Student: The target is a DUF1214 domain-containing protein from Cytophagaceae, with this sequence: MKTNPKSTKIWAIGLFFLIGVLAYPQDDNTDNEAIETSSETDQVAQWRQILSGTRLNYFHTYRSSTGGFTRVQKLDLCPQGFYNFYGEASFDMSGPKTESGTWSLQARSGSVQLVLTAENGQPGYFQLGMDNKQNILLGNRSYIPAKTGKYGPVCN

The starting design is a 63-residue minibinder: MTEKQRKILEQELRIHRIMIEILEGKYNKDLDEGIELLPDEDKKLAKSIKKIIKDLEEELKKQ

Computed backbone of the complex, before any changes:
């Protein structure tokens, strides 16, 4: 049995960052859109308490008989309203990706979205949720929150 | 080692160091007491990542 791809010849899949890339189209079709109810206002306030001053961490490690791949992301949601993003993936020779901007929350039919607006870019929208391990869902990705200590967000 | 190979190894080292930071923060070691309530899978993963980091550091020293 010699089909052992444990060698360091790790092939790469192209970068797939979810920040802004999976954003729903924002063609300003939010004219006269929904008025928040008191229940939606409570949900937004609850999510703001959860997210403000929180680092959202993600990694995914994949190994198969044909190779391996790792992706990491760190998203700092600062109480001042700014965010800092860092992402990197194996074999992306353009290196780490960083992005900064402002973050906000918007209510949407009984749920809340995180809005990331890059300093010179289009806003990105991410459906918020929580999984059964108390991790935070941004769309379909699960993020590990950290608030304090040396592993928390850097919000100078 | 070529420059491209070195850059790939440096990238893997950065990525794995970030993974270990994430796992350490998940365990919330800011409490002054070590807490042995952590899942075995996370401990096993952290040990594996630390070994990979050590191997990458040693390979990069062979320059």
């Amino acid at each position: 049995m010699k089909t052992n791809p444990k060698s360091t010849k790790i092939w790469a899949i192209g970068l797939f960052f979810l920040i802004g890339v999976l954003a729903y189209p924002q063609d300003d079709n939010t004219d006269n859109e929904a008025i928040e109810t008191s229940s939606e206002t409570d949900q937004v306030a609850q999510w703001r308490q959860i997210l403000s001053g929180t680092r959202l961490n993600y990694f995914h490690t994949y190994r198969s008989s044909t190779g391996g791949f790792t992706r990491v992301q760190k998203l700092d949601l600062c109480p001042q309203g700014f965010y800092n993003f860092y992402g990197e993936a194996s074999f992306d020779m353009s290196g780490p990706k960083t992005e900064s901007g402002t973050w906000s929350l918007q209510a949407r039919s009984g749920s809340v979205q995180l809005v990331l607006t890059a300093e010179n870019g289009q806003p990105g929208y991410f459906q918020l949720g929580m999984d059964n391990k108390q991790n935070i869902l941004l769309g379909n990705r699960s993020y590990i929150p950290a608030k304090t200590g040396k592993y928390g967000p850097v919000c100078n | 080692m070529t420059e491209k190979q070195r850059k790939i190894l440096e990238q893997e080292l950065r990525i794995h160091r970030i993974m270990i930071e994430i796992l350490e923060g998940k365990y919330n070691k800011d409490l002054d007491e070590g807490i042995e309530l952590l899942p075995d899978e996370d401990k096993k993963l952290a040990k594996s990542i630390k070994k990979i980091i050590k191997d990458l550091e040693e390979e990069l020293k062979k320059q």

Where does it sit on the target?

Tutor: It lies across strands bearing the target's F59, T70, V72, K74 and E88, and reaches loops carrying S90, F91 and Y151. The binder's first helix supplies most of the contacts. All the structures and binding effects here are computed, and would take experiments to confirm.

Student: Is the binder mutation E12->H likely to strengthen binding?

Tutor: No, it is predicted to weaken it. E12, in the first helix, hydrogen bonds to the target's S90. Histidine rests against the target's F91 instead, and the binder's Q11 loses its hydrogen bond to the target's E88. The ring contact apparently cannot replace those polar interactions.

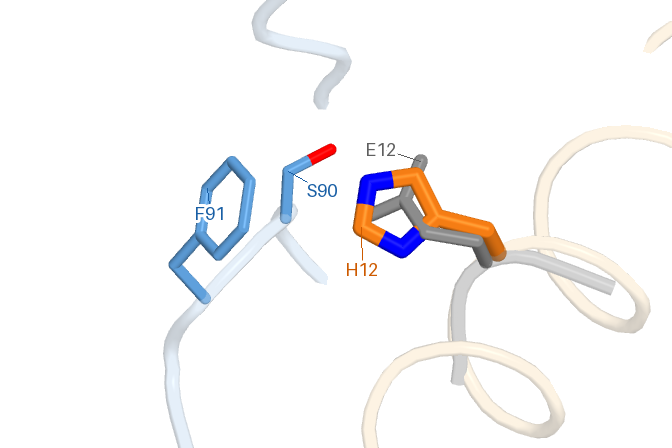
E12->H near the target's S90 and F91, with the old side chain gray, the new one orange and target residues blue. Dashes in these pictures mark polar contacts in a single prediction; the description keeps to bonds found in a majority of the models.

Student: Does K43->R make a better binder than the starting design?

Tutor: Yes, it is predicted to be better, and it becomes the working design. Neither lysine nor arginine at this second-helix position keeps in contact with the target, so the contacts do not explain the gain.

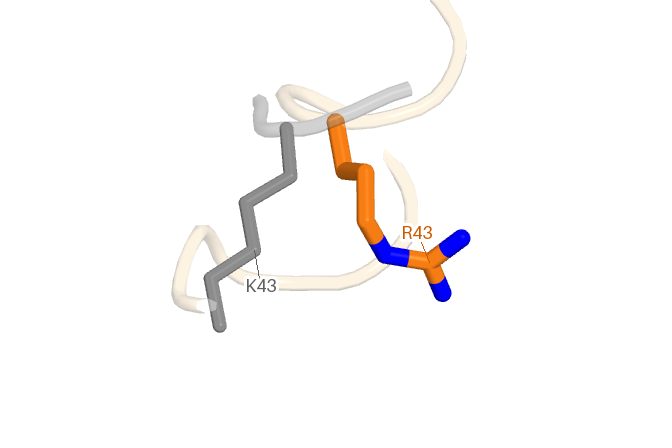
K43->R, with no target residue near enough to draw.

Student: With R43 in place, is K26->L an upgrade or a downgrade?

Tutor: A large predicted downgrade. K26, in the first helix, lies against the target's I144, and leucine also reaches N57 and A146. Elsewhere, though, the binder's E21 loses its salt bridge to the target's K74, while Q11 and E24 lose packing against the target's S90 and Y151, respectively. Extra local contact may come at the expense of the wider fit.

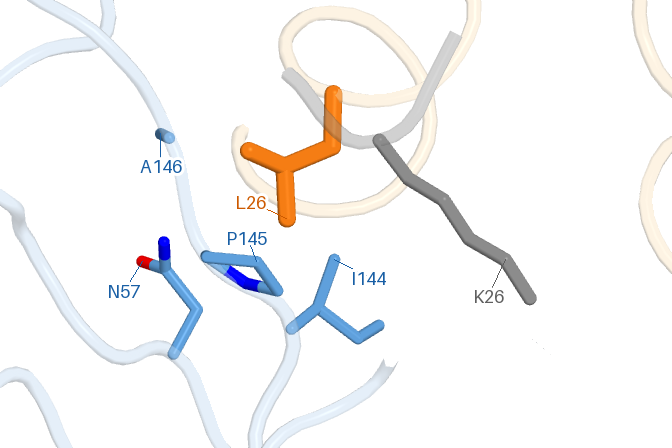
K26->L beside the target's N57, I144, P145 and A146.

Student: Is the K26->Q variant worse at binding than the working design?

Tutor: Yes, it is predicted to be worse, although glutamine still meets the target's I144. Both replacements remove a positive charge, which may matter here even though no salt bridge shows it. K26 stays.

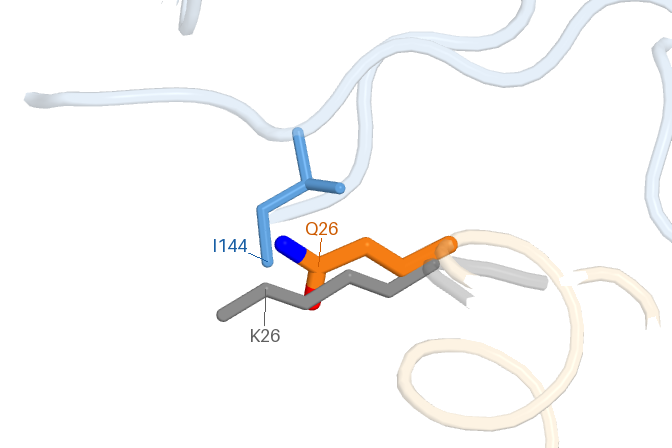
K26->Q beside the target's I144.

Student: How would you summarise the effect of I15->E?

Tutor: Greatly reduced binding is predicted. I15, midway along the first helix, nestles among the target's T70, V72, E88 and A89. The variant cannot be placed reliably, so its contacts are unknown, but burying a charge beside acidic E88 is plausibly costly.

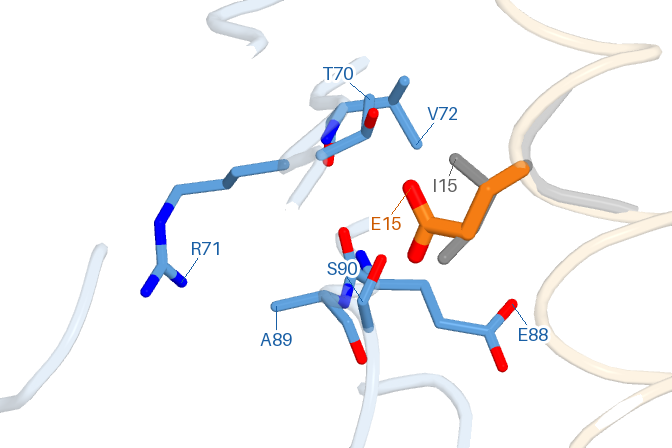
I15->E laid onto the earlier design's pose, near the target's T70, V72, E88 and A89.

Student: Is E12->Q expected to increase affinity?

Tutor: No, a large decrease is expected. Glutamine only grazes the target's S90 and F91, and the hydrogen bond to S90 is gone. It is about the size of glutamate, which suggests that the charged carboxylate is the better partner for this serine.

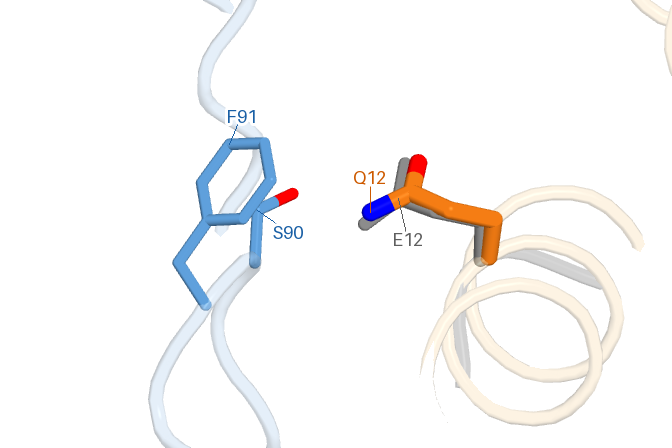
E12->Q near the target's S90 and F91.

Student: Is I35->L likely to strengthen binding?

Tutor: No, it is predicted to be neutral. This swaps similar hydrophobic side chains in a binder loop, and neither has lasting contact with the target. The working design keeps I35.

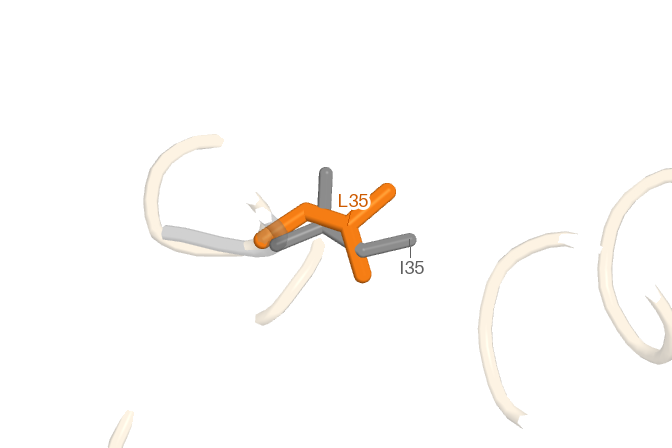
I35->L, with no target residue close enough to show.

Student: Does E12->D give a better binder than the working design?

Tutor: No, a much poorer one is predicted. Aspartate keeps the charge but is a carbon shorter, and only brushes the target's S90. All three replacements lose that hydrogen bond, so the position seems to need both glutamate's reach and its charge.

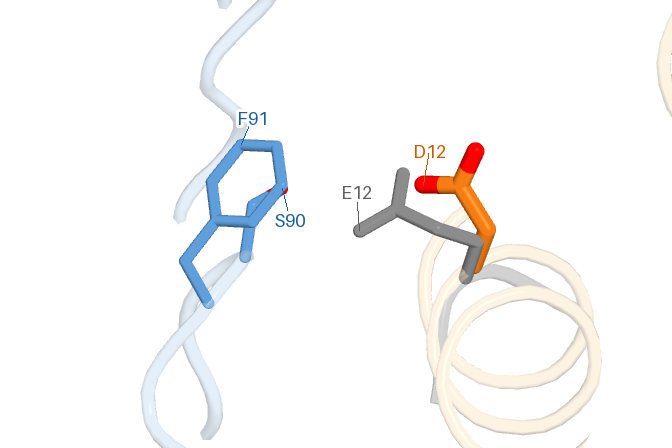
E12->D near the target's S90 and F91.

Student: Is L23->K an upgrade or a downgrade?

Tutor: A steep downgrade, as modelled. L23, in the first helix, leans on the target's F59, whereas lysine finds no stable partner. The binder shifts, losing the packing of I8 and Q11 against the target's F91 and S90, and a hydrogen bond from its H16 to the target's R63. The hydrophobic contact probably helps hold the helix in place.

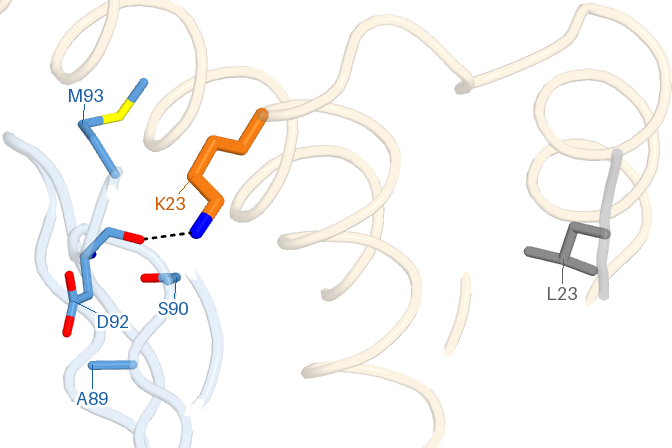
L23->K with the old binder laid onto the new pose, near the target's A89, S90, D92 and M93.

Student: Is the E21->L variant worse at binding than the working design?

Tutor: No, they are predicted to be comparable. This first-helix position trades a salt bridge with the target's K74 for packing against the target's Y151, and the two may roughly balance. E21 is retained.

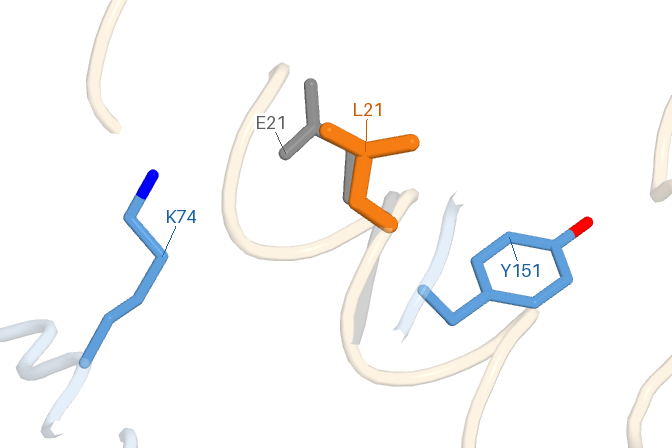
E21->L with the target's K74 and Y151.

Student: What is the binding consequence of K29->M?

Tutor: Enhanced binding is predicted, and M29 joins R43 in the working design. Lysine in this binder loop hardly reaches the target's Y151, while M29 hydrogen bonds to it through the backbone. Methionine may therefore help indirectly, by changing how the loop settles.

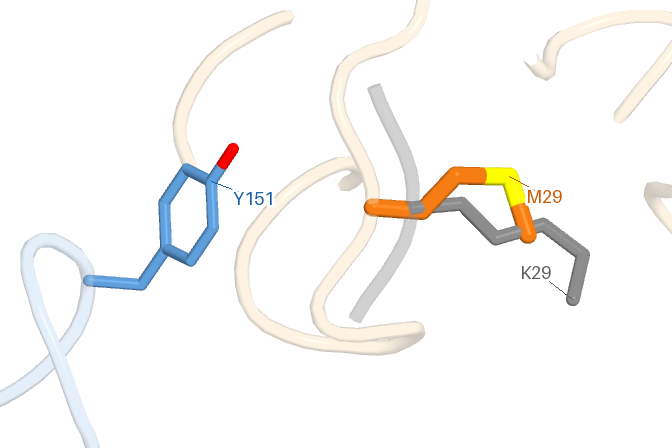
K29->M beside the target's Y151.

Student: On that background, is I15->P expected to increase affinity?

Tutor: No, a large decrease is expected. Proline still meets the target's T70, V72 and E88, but loses A89. The binder's Q11 gives up its hydrogen bond to E88 and its packing against E88 and S90, although Q11 and R14 gain packing against the target's M93 and E88, respectively. Proline lacks the backbone NH that a helix uses for hydrogen bonding, so it probably distorts this stretch.

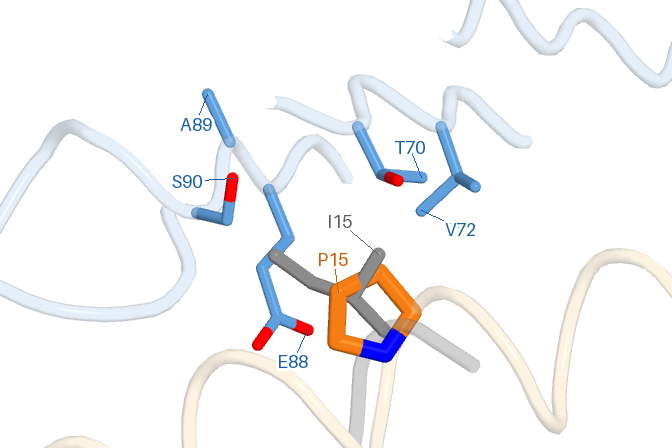
I15->P among the target's T70, V72, E88, A89 and S90.

Student: Is L23->G likely to strengthen binding?

Tutor: No, it is predicted to weaken it greatly. Glycine has no side chain to offer the target's F59, and the binder moves. Lysine gives a similar result, so the lost leucine contact is the likely common cause, though glycine may also loosen the helix.

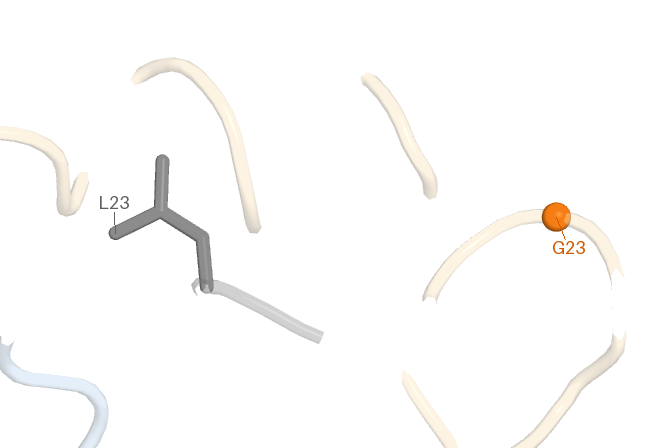
L23->G with the old binder laid onto the new pose and no target residue near enough to draw.

Student: Is the I18->A version a better binder than the working design?

Tutor: No, it is predicted to be poorer. I18, in the first helix, spans the target's V72 and Y86, while alanine reaches only V72. Alanine suits helices, but seems too small to cover this hydrophobic patch.

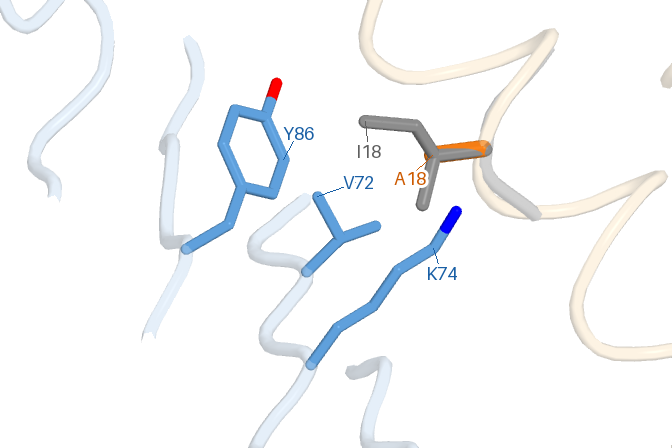
I18->A near the target's V72, K74 and Y86.

Student: Is I22->L an upgrade or a downgrade?

Tutor: A large predicted downgrade. Both residues sit against the target's N57 and F59 from the first helix, so the contact partners do not explain it. Isoleucine branches closer to the backbone than leucine, and that shape may fit better here.

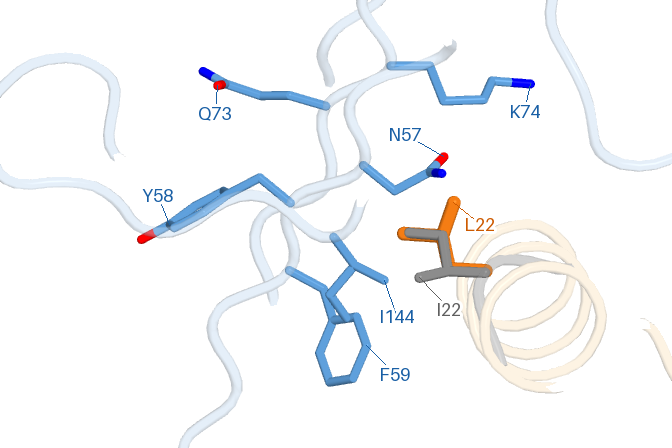
I22->L with nearby target residues including N57, F59, K74 and I144.

Student: Now that the working design carries M29, does I15->E make it worse at binding?

Tutor: Yes, it is again predicted to be far worse. This time glutamate has a modelled position, against the target's E88 and S90, with a hydrogen bond to the S90 backbone. Isoleucine's contacts with the target's T70, V72 and A89 disappear, and the binder's Q11 loses its hold on E88 and S90. Lost packing and repulsion from E88 probably outweigh the new bond.

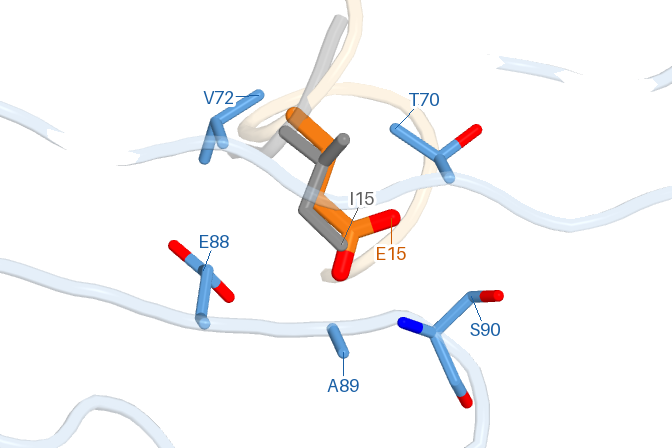
I15->E among the target's T70, V72, E88, A89 and S90.

Student: How would you sum up L45->Q?

Tutor: Essentially unaltered binding is predicted, so L45 stays. Glutamine reaches the target's F59 from the second helix, as leucine does. This contact apparently tolerates a polar side chain.

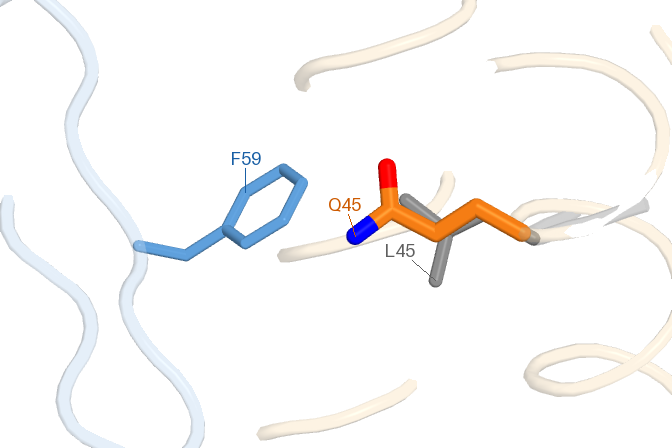
L45->Q beside the target's F59.

Student: Is R14->Y expected to increase affinity?

Tutor: No, a sharp decrease is expected. R14, in the first helix, forms a salt bridge with the target's E88, which uncharged tyrosine cannot make. That loss is a plausible cause, but the variant's placement is too uncertain to say what tyrosine touches.

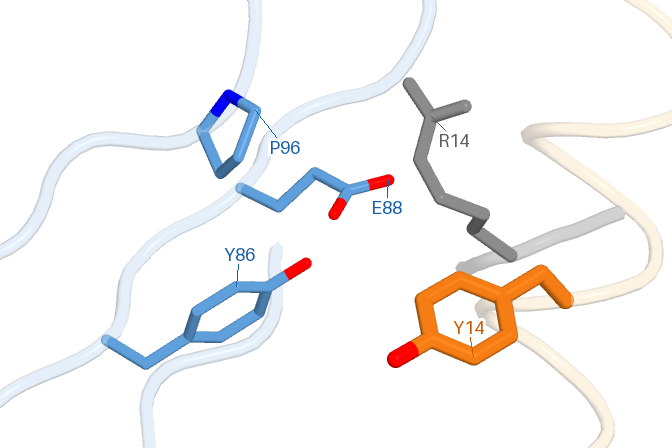
R14->Y with the target's Y86, E88 and P96.

Student: Is E24->Q likely to strengthen binding?

Tutor: No, the prediction is about neutral. Either residue at this first-helix position rests against the target's Y151, so the charge seems dispensable. The binder's D30 gains a backbone hydrogen bond to Y151 without a clear benefit, and E24 stays.

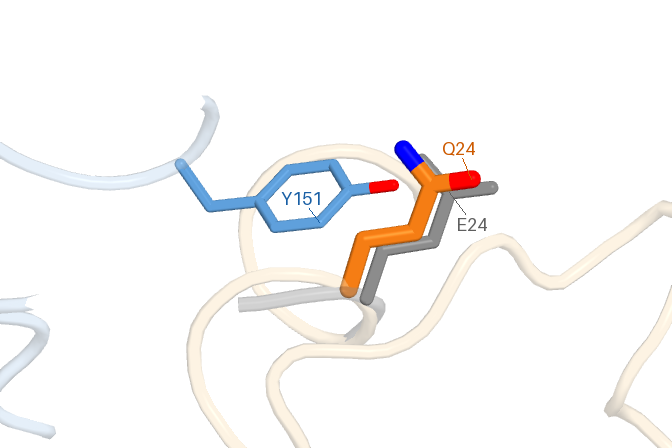
E24->Q beside the target's Y151.

Student: Which design comes out best overall?

Tutor: The one carrying K43->R + K29->M, which has a confidently modelled interface and is predicted to bind far better than the start: MTEKQRKILEQELRIHRIMIEILEGKYNMDLDEGIELLPDEDRKLAKSIKKIIKDLEEELKKQ

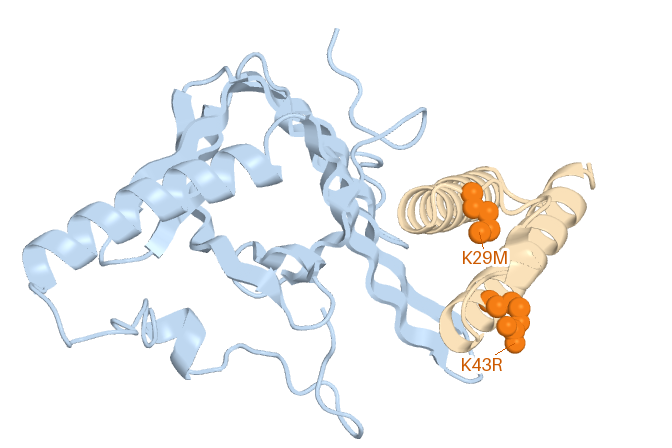
The final complex, with the target pale blue, the binder pale orange and the side chains from K43->R + K29->M as orange spheres.

Student: So what does this target want from a binder?

Tutor: The predictions favor an unbroken helix with a closely fitting hydrophobic face. That means I15 against the target's T70 and V72, I18 across V72 and Y86, I22 against N57 and F59, and L23 on F59. The binder's I8, Q11 and M19 also line the interface, though no variant replaces them.

Around that face, they favor glutamate at binder position 12 for the target's S90, arginine at 14 for E88, and lysine at 26 beside I144. Methionine at 29 is favored near the target's Y151, as is arginine at 43 for reasons the contacts leave open. Binder positions 21, 24, 35 and 45 each tolerate the one replacement tried.

The predictions argue against an acid or proline at 15, alanine at 18, lysine or glycine at 23, and removing the charges at 12, 14 or 26. Even conservative mutations need care, since E12->D and I22->L both carry large predicted costs.